A glutamate on one of the target's helices, flanked by a second glutamate and a tyrosine, is the landmark of this binding site. The target is a bacterial N-(5'-phosphoribosyl)anthranilate isomerase, an enzyme of tryptophan biosynthesis, and the binder is a nanobody.

Target sequence: MEPFIKVCGIQTVAEALGAIDAGANTLGFLIGLTHRAEDGISAATGKTIVEAVPDHIRTVLVTHLLDAAEIAEIARSVGVRAIQIHDDLPVVGVLELRRLLPDVELIKAIHVTGEDALQKAQEYEEYVDRLLLDSRTKDRLGGTGQTHDWNLSRKIVQTVSIPVILAGGLKPENVATAIGQVRPAGIDANSGLEQPDGTKDFDKIRAFARFGRQCRFPTT

Starting nanobody: EVQLVESGGGLVQAGGSLRLSCAASGFTGIIIPMTWYRQAPGKEREWVAAISRRLTAHYADSVKGRFTISRDNSKNTVYLQMNSLKPEDTAVYYCNVWFRPPGELAKDYWGQGTQVTVSS

Computed backbone of the complex, before any changes:
Amino acid sequence: MEPFIKVCGIQTVAEALGAIDAGANTLGFLIGLTHRAEDGISAATGKTIVEAVPDHIRTVLVTHLLDAAEIAEIARSVGVRAIQIHDDLPVVGVLELRRLLPDVELIKAIHVTGEDALQKAQEYEEYVDRLLLDSRTKDRLGGTGQTHDWNLSRKIVQTVSIPVILAGGLKPENVATAIGQVRPAGIDANSGLEQPDGTKDFDKIRAFARFGRQCRFPTT
Amino acid sequence: EVQLVESGGGLVQAGGSLRLSCAASGFTGIIIPMTWYRQAPGKEREWVAAISRRLTAHYADSVKGRFTISRDNSKNTVYLQMNSLKPEDTAVYYCNVWFRPPGELAKDYWGQGTQVTVSS
């Protein structure tokens, strides 16, 4: 099975095609975040990008919306192949998304902030195609955004039975270590693949993708 | 080969009860979630209840408090106890299993359905 190599926060056709040329096979679009995200795009812009990329590229709607019908309408309008549920859509909402969009892949993001992350992963794994582990440091007890404790992420990968994508602070400098420790089926990054001005750094994407080819999911 | 066999449907008066069962066979490995869906005449198929292999249950709002889903992992069988039935519960009820063959993405498997008719 080909590894999942995702570049998130794609805003333009040029960025999409450049990321693909650099070795990404999965592109993330932040849509339905009109209240908060600086790298968010409209559904119309997302549609333009999706229509411009090759059919074999996995296109992912990344959303914080909590209404399955609204998510499904956006996904249909854009024409994405997958949805990343990046907020607290409950299992019943996930079941409704499956009903509304039976041919669209579902990815549930799990925020790895404490031991409850394993319980959440086990709750959702039966209802989605993949998990994505978003590592965030718990701020009140001294965690940092620079340090990533992959032990819990590794435990999640060992426990669940579906492909797990590792995310959260990944960049070329740390991704080989992260893959070695966590053994994910794929990798995802956004800000770690940018130049200081926030534009995509295609040399970073190329290095990231090269390491990402080491990811495996058993196909026995 | 994979088979899902529903049983327990029938005609019942409003306020009555029925118990549906679905036996799953031909799966290799662990059956992940077991789910009941229903489809009323002229309507889209809708989910009713789901239960994980860890016995965590979820329900559609329209059936909460009246329906109870359960499963027996040793028999690969899921049950739906339907109490306080209403005419709007009239539908064909389908068993669904979302099963991941080794090395593949999960696939939905469906039973043939069992008719539930609730008369007023």

That glutamate is the target's E126. Numbering runs sequentially along each chain, not by an antibody scheme. All structures and effects on binding here come from computed models, with nothing measured. Each round makes swaps in the parent sequence, the best nanobody so far.

## Round 1: position 105

The first swap is L to Y at position 105 in CDR3, where leucine has no steady target contact. Predicted binding is essentially unchanged, and the parent stays. The tyrosine hydrogen-bonds to target R58 and rests against target E105, to no evident benefit.

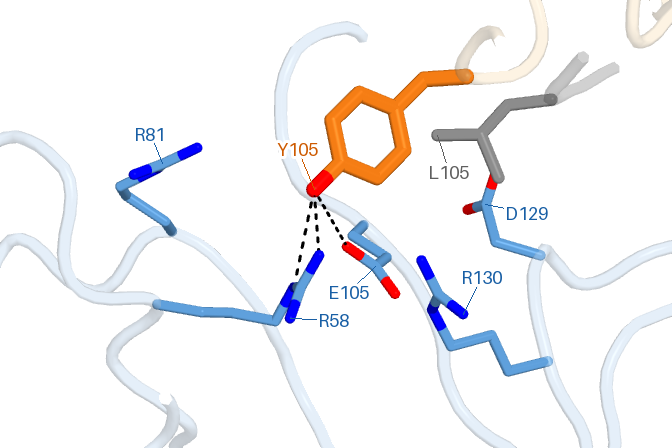
L to Y at 105 near target R58 and E105, with the old side chain gray, the new one orange and target residues blue. In every panel, a dashed line is a polar contact in that particular model; only those that persist from model to model count as bonds in the text.

## Round 2: positions 52 and 100

S to D at position 52 in CDR2 comes with R to G at position 100 in CDR3. The serine grazes target E126 and Y127, and the arginine hydrogen-bonds to the backbone of target D129.

The pair is expected to reduce affinity sharply and is dropped. No reliable complex emerges. An acid beside E126 and the missing arginine are both plausible causes.

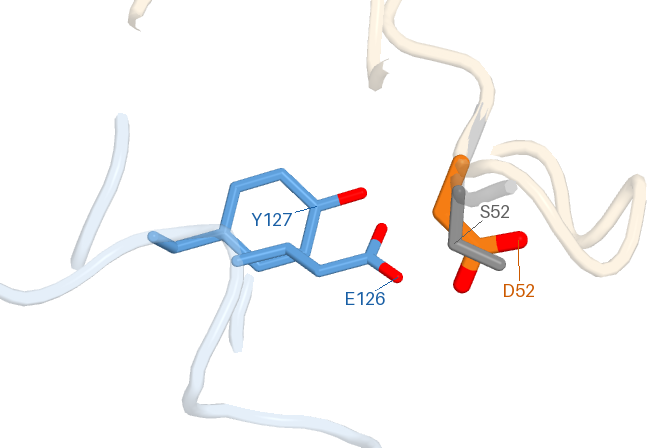
S to D at 52, beside target E126 and Y127.

## Round 3: position 32

Next is I to F at position 32 in CDR1, where isoleucine makes no consistent contact. This swap is predicted to boost binding and joins the parent. The ring lies against target E126, and binder R54 gains a salt bridge to that glutamate. Either addition may help in this setting.

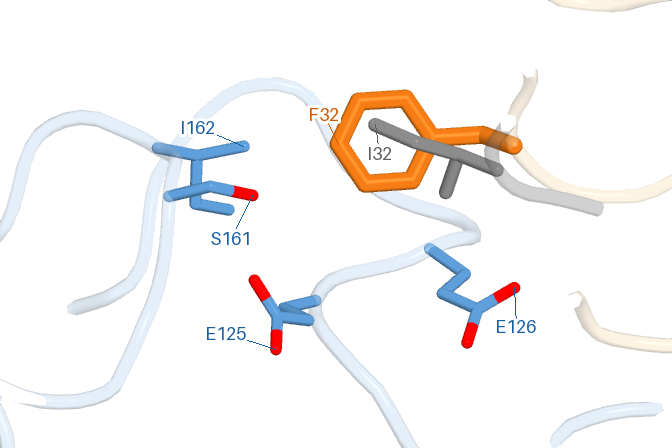
I to F at 32, with target E125, E126, S161 and I162.

## Round 4: positions 98 and 100

CDR3 takes W to D at position 98 and R to L at position 100. The tryptophan covers target R98 and the stretch from E126 to D129, while the arginine now leans on target I162.

The result is a large predicted loss, with no trustworthy binding arrangement, so the parent stands. Adding an acid and removing a base probably suits this acidic patch poorly, though the swaps cannot be separated.

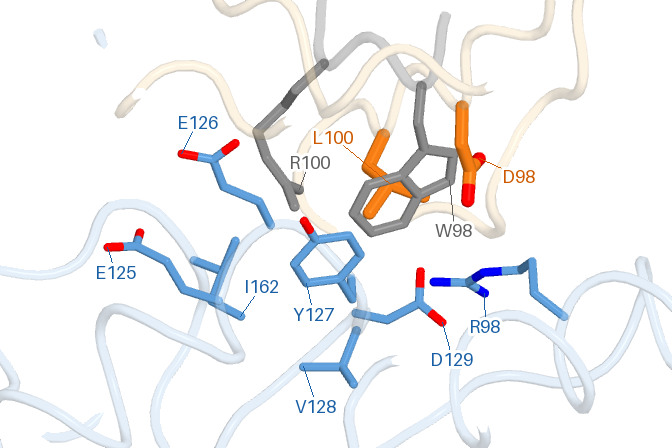
W to D at 98 and R to L at 100, near target R98, E126, D129 and I162.

## Round 5: positions 59 and 105

This round pairs Y to I at position 59 in CDR2 with L to K at position 105. The old residues only brush target V92 and R130, respectively.

The variant scores about level with the parent and is not kept. The isoleucine finds no steady partner, and the lysine just reaches target D103. Both positions appear peripheral here.

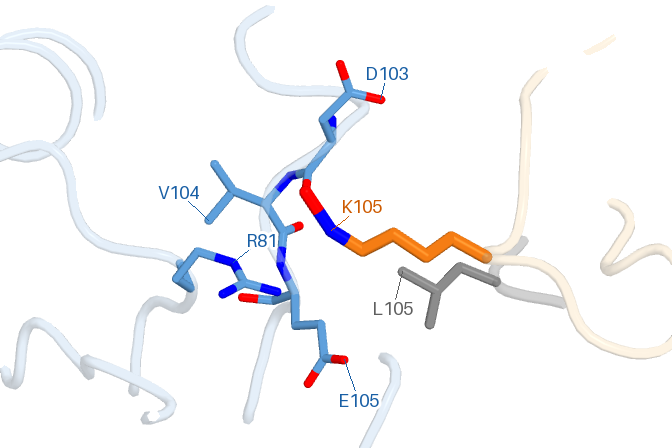
L to K at 105 near target D103, with the old binder overlaid on the new pose.

## Round 6: positions 33 and 98

The swaps are P to D at position 33 in CDR1 and W to R at position 98. Proline sits against target E126 and Y127, and tryptophan still spans target R98 and E126 to D129.

Together they are expected to enhance affinity, and both carry forward. Binder D33 forms a salt bridge with target R98 and a backbone hydrogen bond to E126. Binder R98 pairs with target D129 and hydrogen-bonds to the backbone of E125, E126 and V128. Arginine suits such an oxygen-rich surface, which may offset the like charge of target R98 nearby, but neither swap can take sole credit.

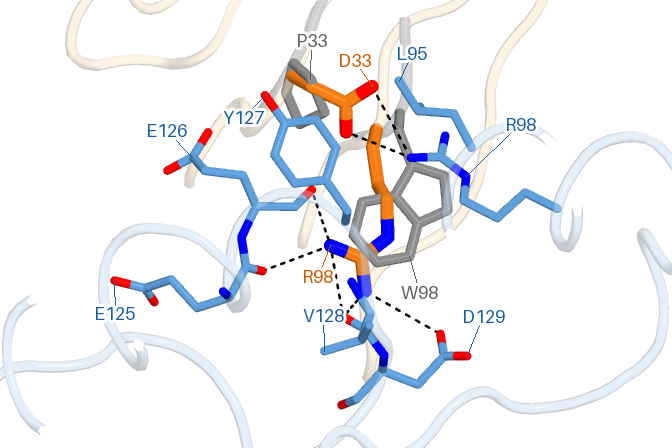
W to R at 98 and P to D at 33, among target R98, E126, Y127 and D129.

## Round 7: positions 32 and 98

F to L at position 32 accompanies R to Q at position 98. The ring now touches target E126, S161 and I162, while the arginine holds D129 and the neighboring backbone.

This variant is predicted to bind far more weakly and is discarded. The nanobody adopts a different pose, with both new residues against target T12 and the glutamine bonded to the backbone of Q11. Losing the charged anchor may be responsible, though the leucine could contribute.

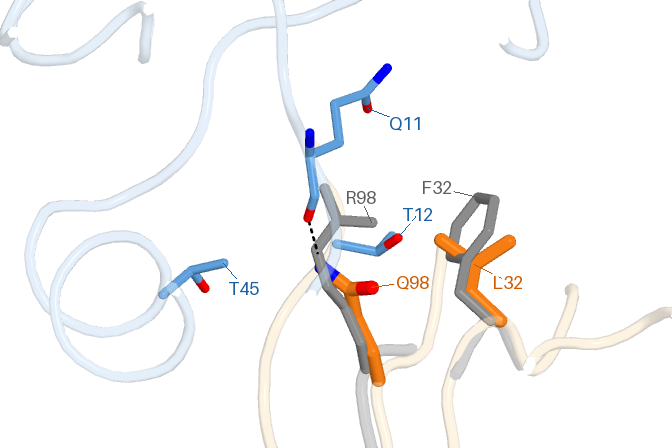
R to Q at 98 and F to L at 32 near target Q11 and T12, with the old binder overlaid on the new pose.

## Round 8: position 100

R to F at position 100 replaces an arginine that hydrogen-bonds to the backbone of target S161 and lies along F217. The variant is inferior by the score, so arginine stays. The ring contacts target S161, I162 and F217 but cannot donate a hydrogen bond, suggesting that greasy contact alone is insufficient here.

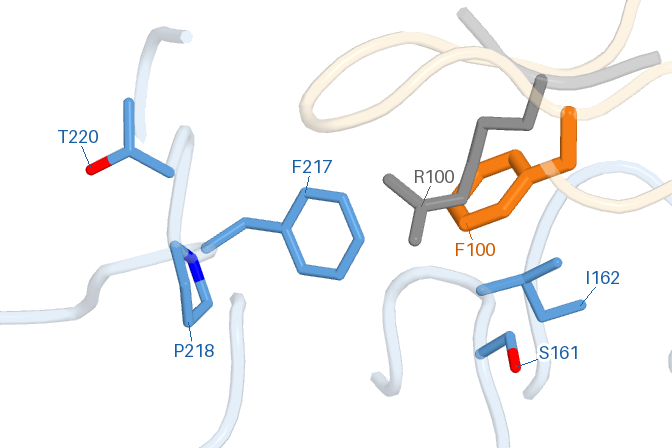
R to F at 100, beside target S161, I162 and F217.

## Round 9: position 51

In CDR2, I to M at position 51 changes a residue that only skims target Y127. The swap is predicted to diminish binding and is left behind. Methionine has no steady target contact, and the contacts do not explain the loss.

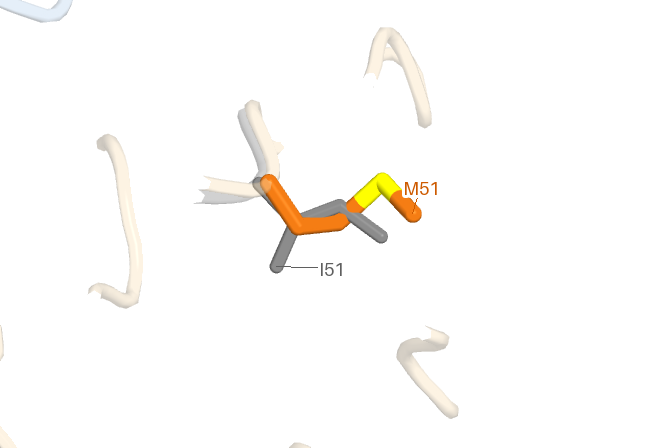
I to M at 51, with no target residue close enough to draw.

## Round 10: position 33

D to A at position 33 removes the acid paired with target R98, from a residue that also touches E126 and Y127. The outcome is a predicted gain, and alanine enters the parent.

Alanine keeps the backbone hydrogen bond to E126 and nestles against E126 and Y127, while binder F32 gains contact with target E125 and binder A50 with Y127. Holding an aspartate so near E126 probably costs more than its salt bridge returns.

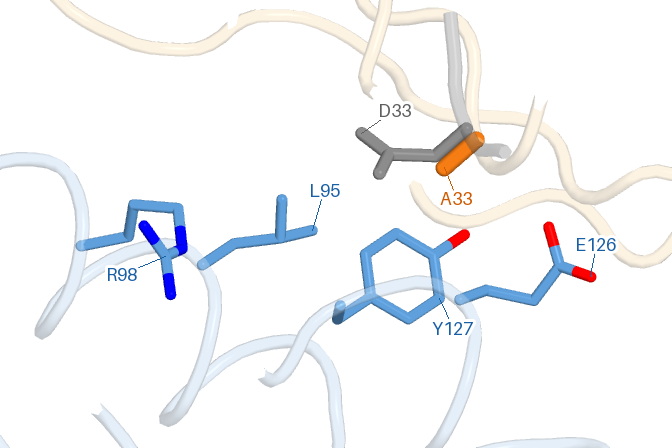
D to A at 33, with target L95, R98, E126 and Y127.

## Round 11: positions 32 and 53

F to G at position 32 is combined with R to S at position 53 in CDR2. The ring touches target E125, E126, S161 and I162, and the arginine forms salt bridges with both glutamates.

Predicted affinity hardly moves, and the parent is retained. Glycine makes only faint contact with E126, but serine hydrogen-bonds to it through both backbone and side chain. Binder R100 adds bonds to the backbone of target P218 and T220, perhaps compensating.

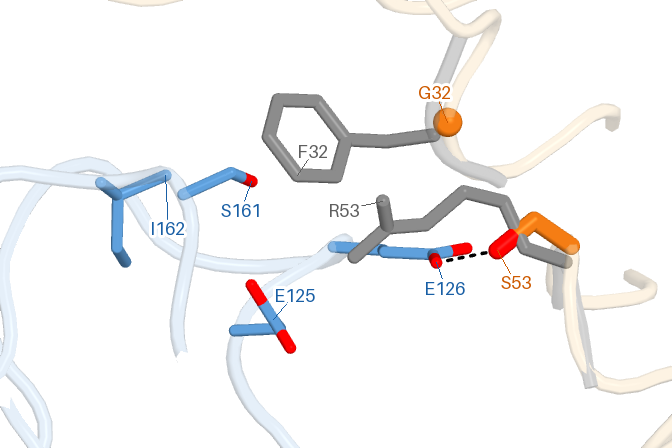
R to S at 53 and F to G at 32, near target E125, E126, S161 and I162.

## Round 12: position 32

F to H at position 32 exchanges the ring lying between the target's glutamates and its S161 loop. The score is about even, so phenylalanine remains. Histidine still meets E125 and E126 and hydrogen-bonds to S161. In this parent, the position seems tolerant.

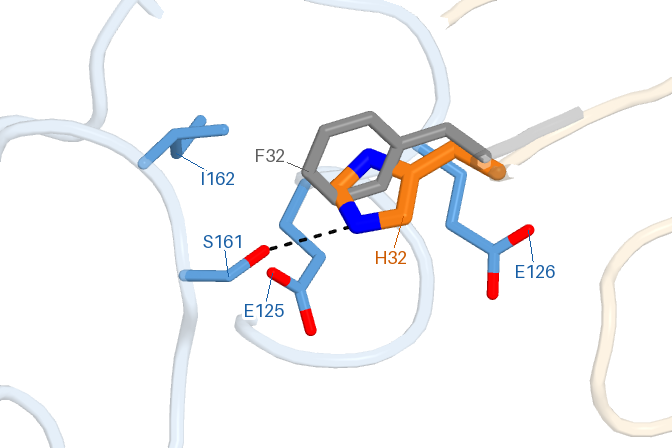
F to H at 32, with target E125, E126, S161 and I162.

## Round 13: position 103

G to D at position 103 in CDR3 alters a residue whose backbone hydrogen-bonds to that of target T219. No real change in binding is predicted, and glycine stays. Aspartate simply rests against T219, suggesting that the original bond matters little.

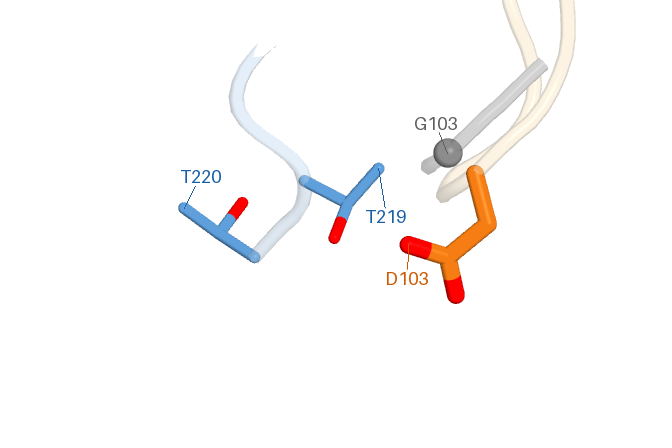
G to D at 103, beside target T219 and T220.

## Round 14: positions 105 and 108

L to Y at position 105 returns, alongside D to T at position 108 in CDR3. Leucine now contacts target M1 and P163, and aspartate forms a salt bridge with target R98.

The pair is predicted to bind about as tightly as the parent and is not adopted. Tyrosine keeps the leucine's partners and adds F217, while threonine loses steady contact. The effects may be small or may cancel.

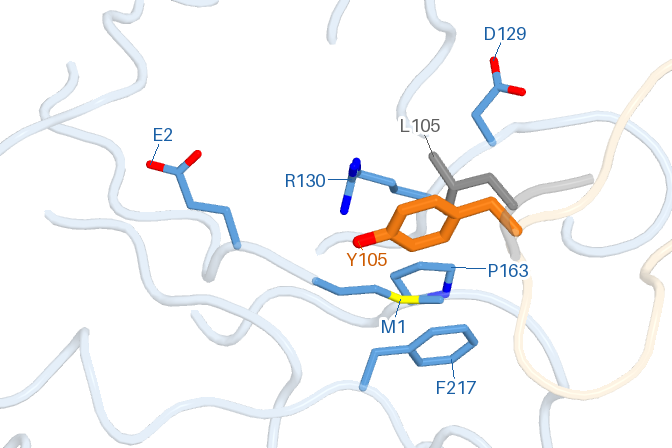
L to Y at 105, near target M1, P163 and F217.

## Round 15: position 108

D to H at position 108 also replaces the acid paired with target R98. Expected affinity holds steady, leaving the parent in place. Histidine hydrogen-bonds to that arginine, so a negative charge seems optional here.

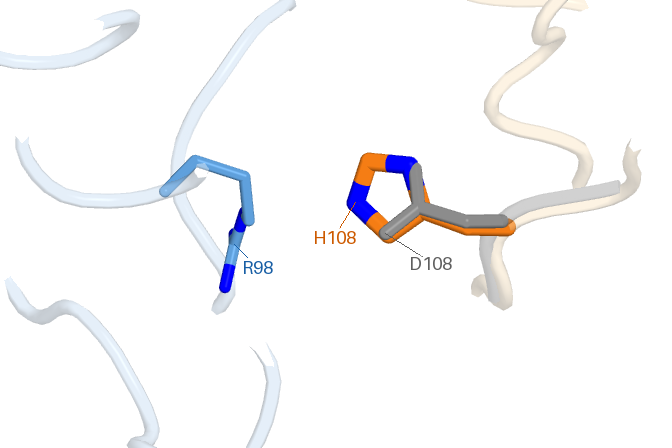
D to H at 108, beside target R98.

## What this target wants

The best design comes from round 10. It carries I to F at position 32, P to A at position 33 and W to R at position 98, for a large predicted gain over the start and a confidently modelled interface.

Final nanobody: EVQLVESGGGLVQAGGSLRLSCAASGFTGIIFAMTWYRQAPGKEREWVAAISRRLTAHYADSVKGRFTISRDNSKNTVYLQMNSLKPEDTAVYYCNVRFRPPGELAKDYWGQGTQVTVSS

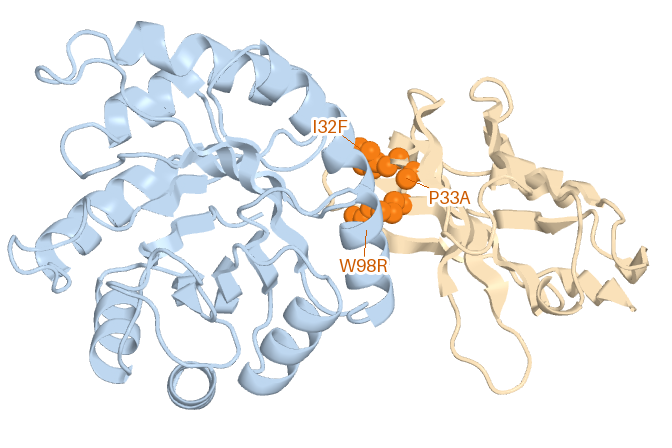
The final complex, with the target pale blue, the binder pale orange and side chains that differ from the start as orange spheres.

The predictions favor positive charge and hydrogen-bond donors facing the target's E125 to D129 stretch. Binder R98 engages D129 and the adjacent backbone, though it is never tested alone, and binder R53 and R54 meet the glutamates. Position 100 prefers arginine to phenylalanine beside target S161. Position 33 does better with small, neutral alanine than with aspartate, and position 51 with isoleucine than with methionine. Phenylalanine improves on isoleucine at 32, although histidine later serves as well.

Binder W47, A50 and H58 cover the hydrophobic patch of target V91, V92 and L95, but their importance is untested. Positions 103, 105 and 108 tolerate the swaps tried. The models argue against adding acids near E126 and against stripping arginine from 98 or 100, bearing in mind that the largest predicted losses all come from paired swaps.